# Designing a minibinder for N5-carboxyaminoimidazole ribonucleotide mutase

The target is bacterial N5-carboxyaminoimidazole ribonucleotide mutase.

Target sequence: MTRAKESSKGRVAILMGSASDHGVMRHAAQALSSLDVPYVWRVLSAHRTPDDLAKFVDDRSRGIRVWICGAGMAAHLAGAVAARTADPVIAVPIDSGGLGGLDALLASVQMPPGVPVATVAVGEAGARNAGLLAASILAVSDEALAGRLRALREEMAGKCRAADRDLDRSI

Starting binder: SYRFMLLVMQAQVQASIRIAERMLRALEAKRQAGRFTARDERNERYLRRQLAELRRNLARTERKLAQ

Structure prediction before any mutation:
Amino acid sequence: MTRAKESSKGRVAILMGSASDHGVMRHAAQALSSLDVPYVWRVLSAHRTPDDLAKFVDDRSRGIRVWICGAGMAAHLAGAVAARTADPVIAVPIDSGGLGGLDALLASVQMPPGVPVATVAVGEAGARNAGLLAASILAVSDEALAGRLRALREEMAGKCRAADRDLDRSI
Amino acid sequence: SYRFMLLVMQAQVQASIRIAERMLRALEAKRQAGRFTARDERNERYLRRQLAELRRNLARTERKLAQ
């Protein structure tokens, strides 16, 4: 079996309601890729393609255990996913051209009781942290991944120490 | 179930509509107070577009629930 066949499988799904969200959501994919966590990447709309979304979420054969959903105010993708799975669901609120994404943030946190969604920051920073959080969730039962997360943290600390050493302290 | 997903979506859309309507009322209060800026005009246009989409999504969801 080759690695090419595993590209249709993943431990994390990255879902977005529109292809226009790719620039934001790629940061989640980059975080997962940097940790060698396989993921599946789809455009699915809760309101325009609800049957496709339901079929995708119900299909356990891909191995998905954590869901990352990017959406603006009108999309409600994370809630639709959370209604169909007990797996963890992370929402990345997206700024769709107004209010700095505050509307999307509020929409993503206003879940009915019993259907939780974990909401991260708006935009690219949130998408990166959604990827890292998804990896952290998986790492609870995956020591090799936990090791990779610790190594990432040490790399970040090393960059900080290098910046401190190299700081131009001239006035 | 699929019906449960539709009920969750309905609740979310309704909450989002309430949020958008509250934000539009705040902007109208700024207009009446003579404090309405160019940024407020852009935000108002954006919120009205979002509200229209939300209402379409609500109608779509409710049609599916009625089936």
């Amino acid at each position: 079996m080759t690695r090419a066949k595993e590209s249709s499988k993943g431990r994390v799904a990255i879902l977005m309601g529109s292809a226009s969200d790719h620039g934001v959501m790629r940061h989640a994919a980059q975080a997962l890729s940097s940790l060698d966590v396989p993921y599946v990447w789809r455009v699915l709309s809760a309101h325009r393609t609800p049957d496709d979304l339901a079929k995708f979420v119900d299909d356990r054969s891909r191995g998905i255990r954590v869901w990352i959903c990017g959406a603006g105010m009108a999309a409600h993708l994370a809630g639709a996913v959370a209604a169909r799975t007990a797996d963890p669901v992370i929402a990345v609120p997206i700024d769709s051209g107004g209010l700095g994404g505050l509307d999307a943030l509020l929409a993503s946190v206003q879940m009915p009781p019993g259907v939780p969604v974990a909401t991260v920051a708006v935009g690219e920073a949130g998408a990166r942290n959604a990827g890292l959080l998804a990896a952290s969730i998986l790492a609870v039962s995956d020591e090799a991944l936990a090791g990779r997360l610790r190594a990432l943290r040490e790399e970040m600390a090393g960059k900080c120490r290098a910046a401190d050493r190299d700081l131009d302290r001239s006035i | 179930s699929y019906r449960f997903m539709l009920l969750v979506m309905q609740a979310q859309v309704q909450a989002s509509i309430r949020i958008a309507e509250r934000m539009l009322r705040a902007l109208e209060a700024k207009r009446q107070a003579g404090r309405f800026t160019a940024r407020d005009e852009r935000n108002e246009r954006y919120l009205r577009r979002q509200l229209a989409e939300l209402r379409r999504n609500l109608a779509r969801t409710e049609r599916k629930l009625a089936q």

All structures and outcomes here are computed predictions, with no experimental measurements behind them.

## The contact faces of the two helices

Q: The first design changes binder Ala20 to Met in helix 1 and Leu47 to Ile in helix 2. Ala20 touches target Met73, and Leu47 touches target Leu99. What is the predicted verdict?

A: Neutral, so the starting design remains the incumbent, the best so far and the base for the next mutations. Met20 reaches target Asp103 instead, while Ile47 keeps its neighbor. Trading one contact for another may leave little net change.

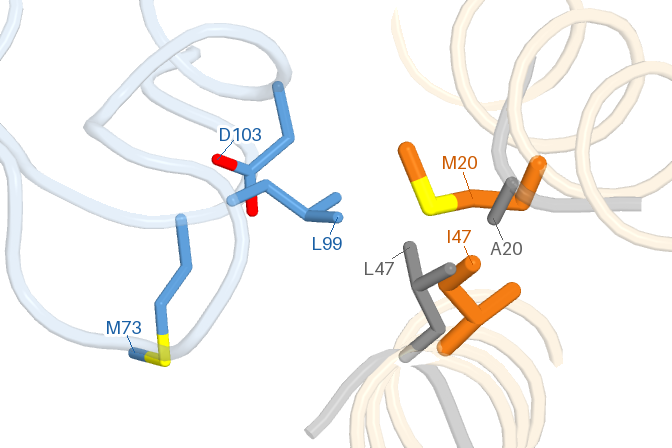
Binder Ala20 to Met and Leu47 to Ile near target Met73, Leu99 and Asp103, with old side chains gray, new ones orange and target residues blue. Only one of the repeated predictions is pictured each time, with dashes for its possible hydrogen bonds; a bond that most other predictions lack is treated as absent in the text.

Q: Binder Ser1 makes a backbone hydrogen bond to target Arg84. Asn57 touches target His47 and hydrogen-bonds to the backbone of target Ala74. Is Ser1 to Gln with Asn57 to Tyr a predicted gain, loss or neutral for binding?

A: A loss. Tyr57 still meets target His47, but both hydrogen bonds vanish, and binder Tyr2 loses its packing against target Pro50, Asp51 and Ala54. The larger side chains may unseat this end of the binder.

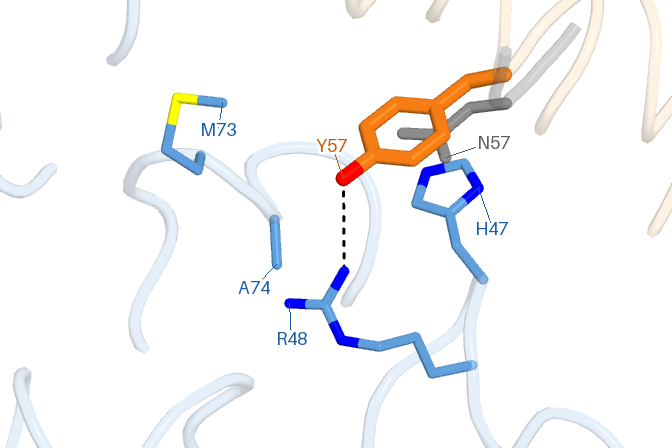
Binder Asn57 to Tyr near target His47 and Ala74.

Q: Next come Leu47 to Ser, Asn57 to Ser and Thr61 to Ser. Leu47 rests on target Leu99, Asn57 engages target His47 and Ala74, and Thr61 grazes that histidine. Could you say whether the binder is predicted to attach better?

A: No, less well. Ser47 hardly reaches its neighbor, the other new serines make no lasting contact, and binder Ser1 and Tyr2 lose their hydrogen bonds. Serine is probably too short to span these gaps.

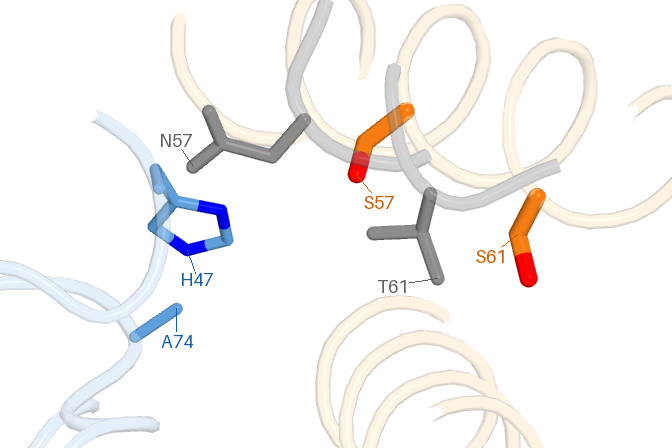
Binder Asn57 to Ser and Thr61 to Ser near target His47 and Ala74.

Q: Binder Ala15 skims target Gln110, Glu53 touches target Ala74, and Leu54 covers target Met73 and Ala74. What is the computed verdict on Ala15 to Tyr, Glu53 to Leu and Leu54 to Lys?

A: Detrimental. Tyr15 gains contact with target Gln110 and Leu53 shifts to target Met73, which Lys54 only brushes. Placing a charge beside a nonpolar patch may outweigh the new contacts.

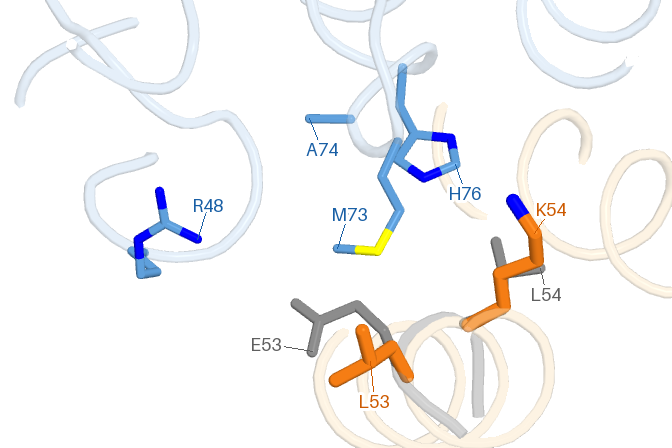
Binder Leu54 to Lys and Glu53 to Leu near target Met73 and Ala74.

## Along helix 1

Q: Binder Phe4 lies against target Ala83 and Val115, and Met23 against target Asp103. How would you label predicted binding after Phe4 to Tyr and Met23 to Phe: gain, loss or neutral?

A: Gain, and both mutations enter the incumbent. Tyr4 keeps only target Ala83, but Phe23 spreads across target Leu99, Leu102, Asp103 and Leu106. An aromatic ring suits this leucine-rich surface and plausibly helps, although neither mutation is tested alone.

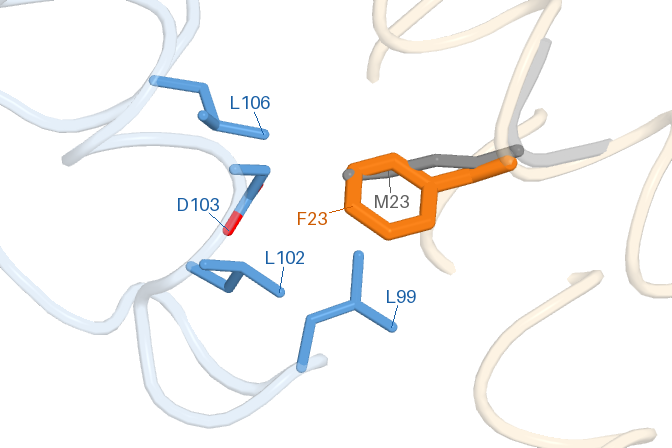
Binder Met23 to Phe near target Leu99, Leu102, Asp103 and Leu106.

Q: Binder Ala11 touches target Pro112, Ser16 hydrogen-bonds to target Met73 and His76, and Ile19 meets target Met73 and Leu106. After Ala11 to Leu, Ser16 to Pro and Ile19 to Thr, is the binder expected to attach better?

A: No, far less well, and no reliable bound arrangement emerges. Proline lacks serine's hydroxyl and the backbone hydrogen a helix needs, making it a likely culprit, though the other mutations may contribute.

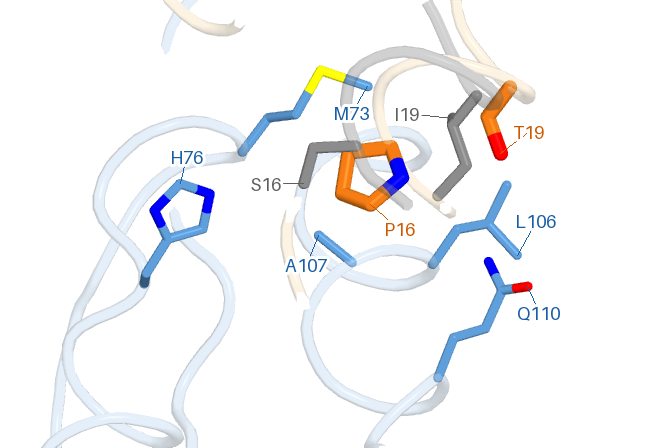
Binder Ile19 to Thr and Ser16 to Pro near target Met73, His76 and Leu106.

Q: Binder Met9 contacts target Ala46, His47 and Ala80, while Val13 leans on target His76. What is the predicted verdict on Met9 to Ile with Val13 to Ala?

A: Neutral, and the incumbent stays. Ile9 retains target Ala46 and Ala80, while Ala13 scarcely reaches target His76. The contacts do not explain why this thinner packing is tolerated.

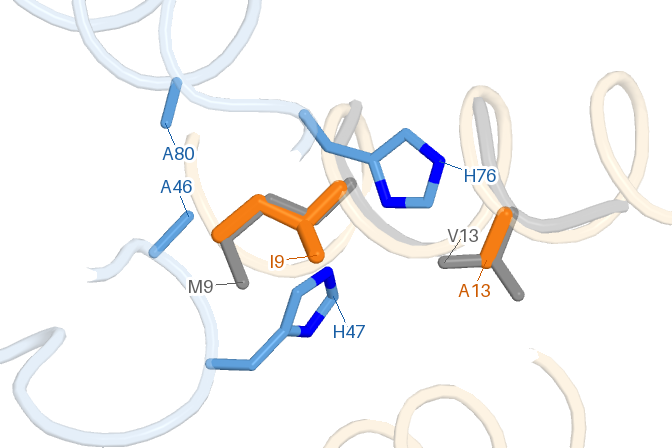
Binder Met9 to Ile and Val13 to Ala near target Ala46, His47, His76 and Ala80.

## The target's Leu99 loop and the outer contacts

Q: Binder Ala15 lightly touches target Gln110, and Asn43 sits against target Leu99. Is Ala15 to Thr with Asn43 to Gln a gain, loss or neutral for modelled binding?

A: A gain, and both are carried forward. Thr15 settles against target Gln110. Gln43 keeps its neighbor and adds a hydrogen bond to the backbone of target Gly98, probably because its extra carbon brings the amide within reach. Either mutation could be responsible.

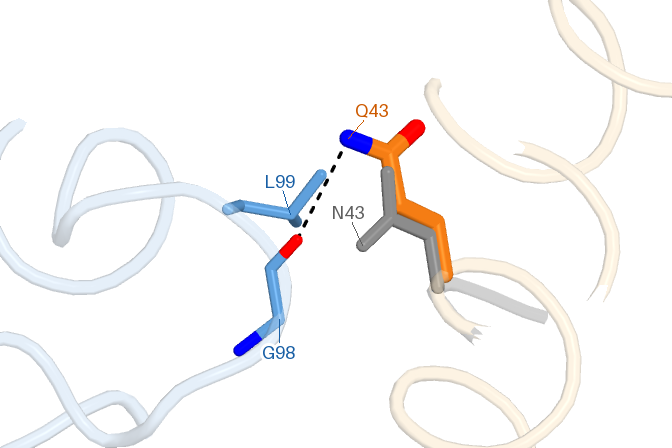
Binder Asn43 to Gln near target Gly98 and Leu99.

Q: Binder Tyr46 lies along target Ser96, Gly98 and Leu99 and hydrogen-bonds to target Asp103. Leu47 also meets target Leu99. Do Tyr46 to Leu and Leu47 to Thr improve predicted attachment?

A: No, it is far worse. Leu46 retains only target Gly98, Thr47 makes marginal contact, and binder Phe23 loses target Leu106. Removing the ring, its hydroxyl and the adjacent nonpolar bulk likely loosens the whole patch.

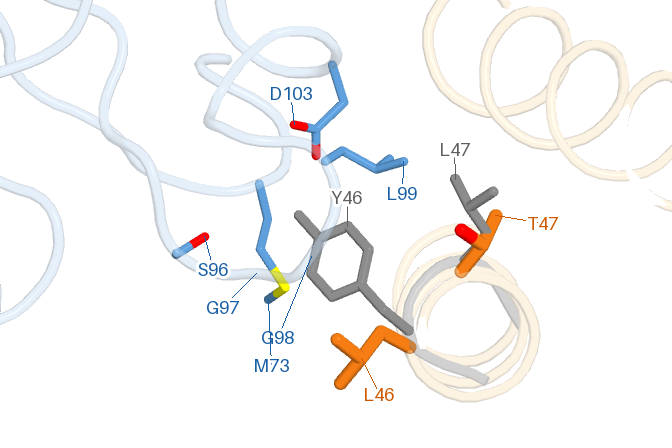
Binder Tyr46 to Leu and Leu47 to Thr near target Gly98, Leu99 and Asp103.

Q: Binder Met5 nestles among target Pro50, Ala54, Ala80, Ala83 and Arg84, while Phe23 covers the target's leucine patch. What is the computed verdict on Met5 to Phe with Phe23 to Met?

A: Detrimental. Phe5 loses target Ala54 and Ala83, Met23 keeps only target Leu102, and binder Ser1 and Tyr2 lose their hydrogen bonds. Position 5 may prefer flexibility and position 23 a ring, but their effects cannot be separated here.

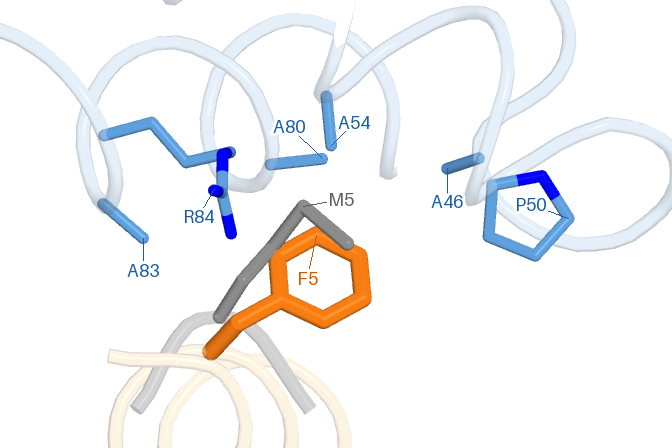
Binder Met5 to Phe near target Pro50, Ala80 and Arg84.

Q: Binder Gln43 hydrogen-bonds to target Gly98 and touches target Leu99, and Thr61 grazes target His47. Would you label Gln43 to Met with Thr61 to Asn a predicted gain, loss or neutral?

A: Loss. Met43 only skims the loop, and Asn61 has no stable partner. Methionine is about as long as glutamine but lacks its amide, suggesting that reach alone is insufficient.

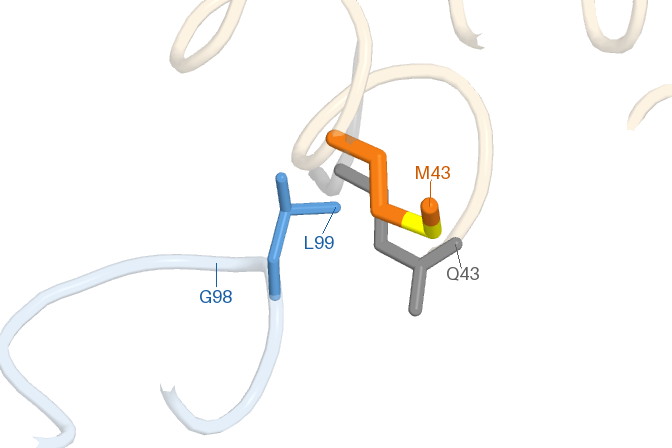
Binder Gln43 to Met near target Gly98 and Leu99.

## Around target His76 and His47

Q: This design combines Gln12 to Arg, Ile19 to Leu and Tyr46 to Ala. Binder Gln12 hydrogen-bonds to target Ala75 and His76, Ile19 touches target Met73, Leu106 and Ala107, and Tyr46 engages the target's Leu99 loop and Asp103. Is the binder predicted to attach better?

A: No, far less well, with no trustworthy placement on the target. Arginine may be too long for glutamine's niche, and alanine cannot replace tyrosine's broad surface. The blame cannot be divided among the mutations.

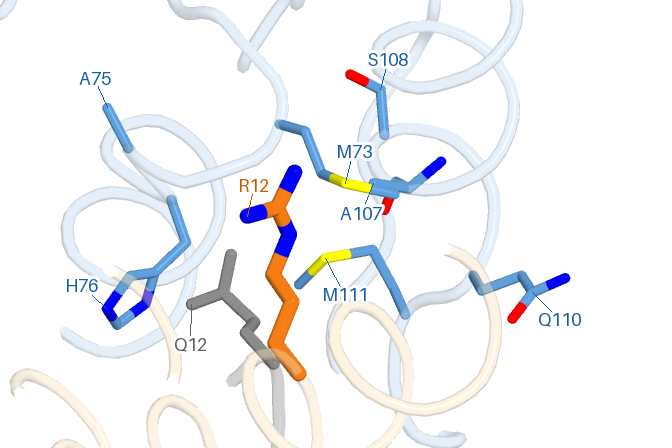
Binder Gln12 to Arg near target Ala75, His76 and Met111.

Q: Binder Ser16 hydrogen-bonds to target His76 and Met73, and that methionine also touches binder Gln50 and, faintly, Ala20. What is the predicted verdict on Ser16 to Lys, Ala20 to Pro and Gln50 to Lys?

A: Strongly detrimental, and the complex is too uncertain to read contacts from. The lysines plausibly crowd target Met73 with bulk and charge, while proline may distort helix 1.

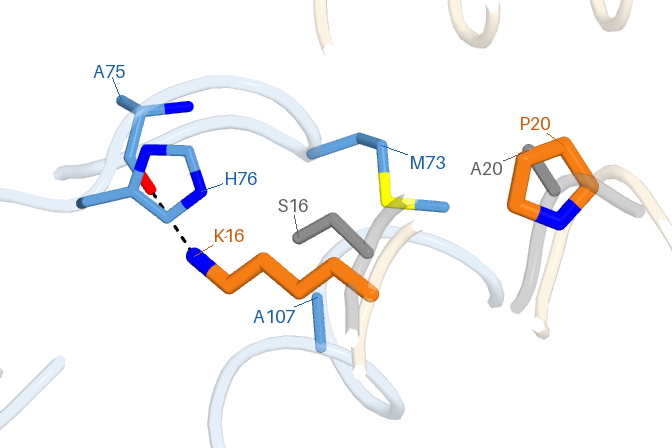
Binder Ser16 to Lys and Ala20 to Pro near target Met73 and His76.

Q: Binder Met9 touches target Ala46, His47 and Ala80, Glu21 has no regular target partner, and Lys64 brushes target Pro50. Do Met9 to Leu, Glu21 to Gln and Lys64 to Arg give a gain, loss or neutral result for computed binding?

A: A gain, and all three join the incumbent. Leu9 keeps only target Ala46, and Gln21 stays off the interface. Arg64 rests on target Pro50 and hydrogen-bonds to the backbone of target His47. Arginine's long reach and hydrogen-bond donors offer a plausible explanation, though its effect is not isolated.

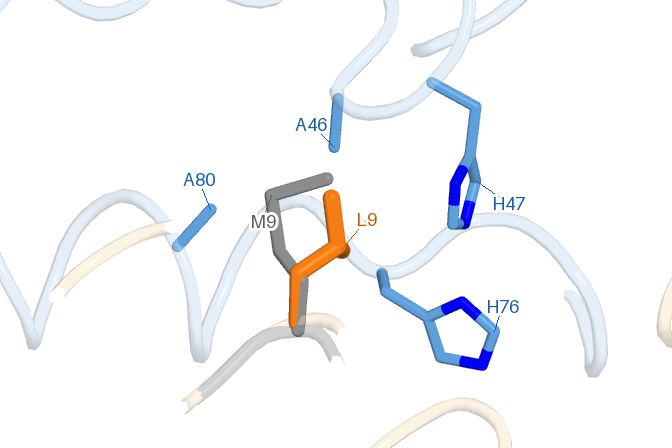
Binder Met9 to Leu near target Ala46, His47 and Ala80.

Q: Binder Ala11 now just grazes target Pro112, and Val13 rests on target His76. Could you say whether Ala11 to Ser with Val13 to Ala improves modelled attachment?

A: No, it weakens it. Ser11 sits more fully against target Pro112, but Ala13 nearly loses target His76, and binder Ser16 and Ile19 lose contacts with target Met73. The smaller side chain at position 13 may leave this stretch less supported.

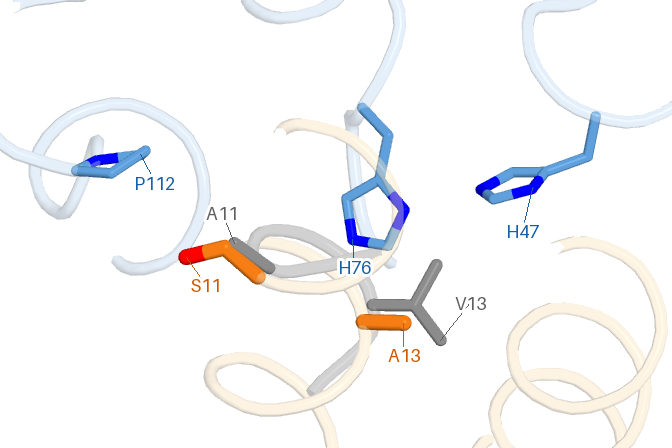
Binder Val13 to Ala and Ala11 to Ser near target His76 and Pro112.

Q: Val13 to Ala now comes with Arg25 to Ala. Binder Val13 contacts target His76, while Arg25 has no lasting target contact. What is the predicted verdict?

A: Detrimental. Ala13 only brushes the histidine, and Ala25 stays clear of the target. Losing valine's methyl groups is the likelier cause, although position 25 could act indirectly.

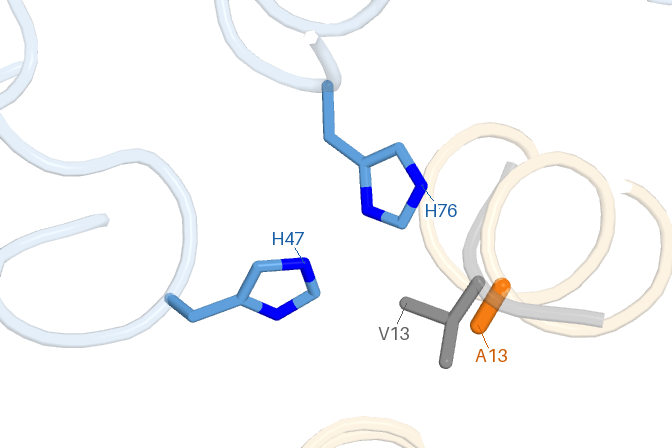
Binder Val13 to Ala near target His47 and His76.

Q: Another design pairs Val13 to Ala, beside target His76, with Arg39 to Lys, off the interface in helix 2. Is that a predicted gain, loss or neutral?

A: Loss. Ala13 again falls short, and Lys39 finds no steady partner. With such a conservative companion mutation, the case for valine in this incumbent grows.

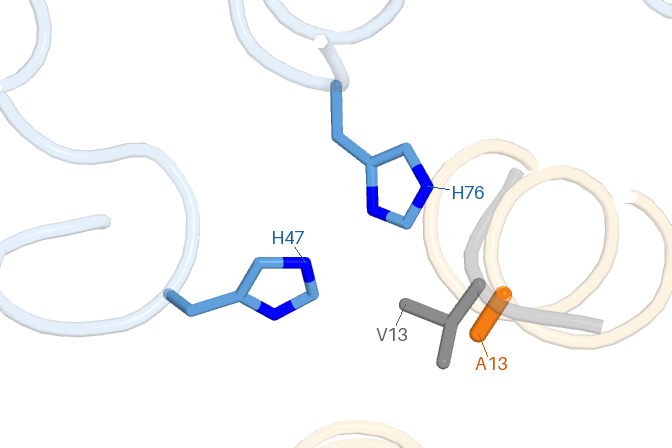
Binder Val13 to Ala beside target His47 and His76.

Q: Binder Gln12 hydrogen-bonds to the backbone of target His76 and touches target Gly79 and Met111, while Ala20 meets target Met73. After Gln12 to Tyr and Ala20 to Met, is the binder expected to attach better?

A: No, less well. Tyr12 adds contacts with target Ala75 and Pro112 but loses the hydrogen bond, and Met20 shifts to target Asp103. Because Met20 appears earlier in a neutral design, suspicion falls on Tyr12, whose extra surface may not repay a lost polar contact.

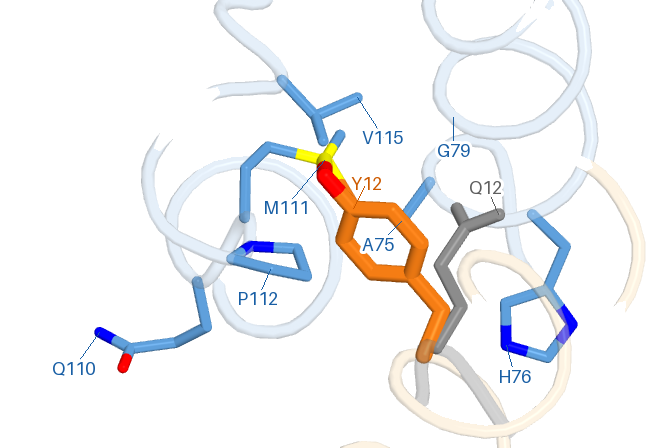
Binder Gln12 to Tyr near target Ala75, His76, Met111 and Pro112.

Q: Binder Val13 leans on target His76, whereas Arg25 and Arg48 make no consistent target contact. What is the computed verdict on Val13 to Ala, Arg25 to Ala and Arg48 to Gln?

A: Detrimental. Ala13 hardly meets the histidine, Ala25 and Gln48 remain uninvolved, and binder Ile19 loses target Ala107. Since Ala13 is tolerated alongside Ile9 earlier, its cost may depend on its surroundings, perhaps including the sparser contacts of Leu9.

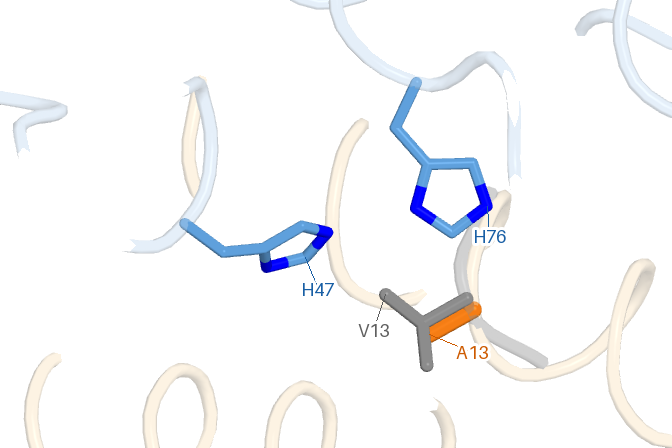
Binder Val13 to Ala with target His47 and His76.

## The whole interface

The best design carries Phe4 to Tyr, Met9 to Leu, Ala15 to Thr, Glu21 to Gln, Met23 to Phe, Asn43 to Gln and Lys64 to Arg. It is predicted to bind far better than the start, with a confidently modelled interface.

Final binder: SYRYMLLVLQAQVQTSIRIAQRFLRALEAKRQAGRFTARDERQERYLRRQLAELRRNLARTERRLAQ

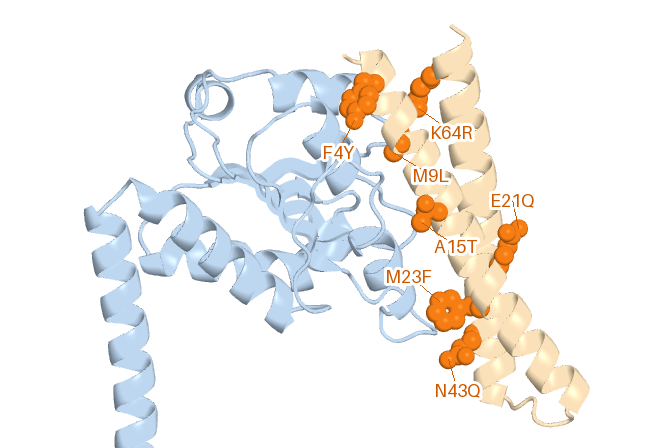
The final complex, with the target pale blue, the binder pale orange and side chains that differ from the start as orange spheres.

Because the mutations come in groups, preferences at single positions are inferences. Around target Leu99 and Asp103, the predictions favor aromatic binder residues Phe23 and Tyr46, a nonpolar side chain at 47, and an amide at 43 long enough to reach the loop backbone.

Around target Met73 and His76, they favor hydrogen bonds from binder Gln12 and the small Ser16, flanked by nonpolar Val13, Ile19 and Leu54, with Thr15 against target Gln110. Toward target His47, Pro50 and Arg84, they favor keeping binder Ser1, Tyr2, the flexible Met5 and Asn57, with an aliphatic residue at 9 and a long hydrogen-bond donor at 64.

The predictions disfavor designs that put proline inside helix 1, bring positive charges near target Met73, place rings at binder positions 5, 12 or 57, or strip away the side chains covering the target's Leu99 loop.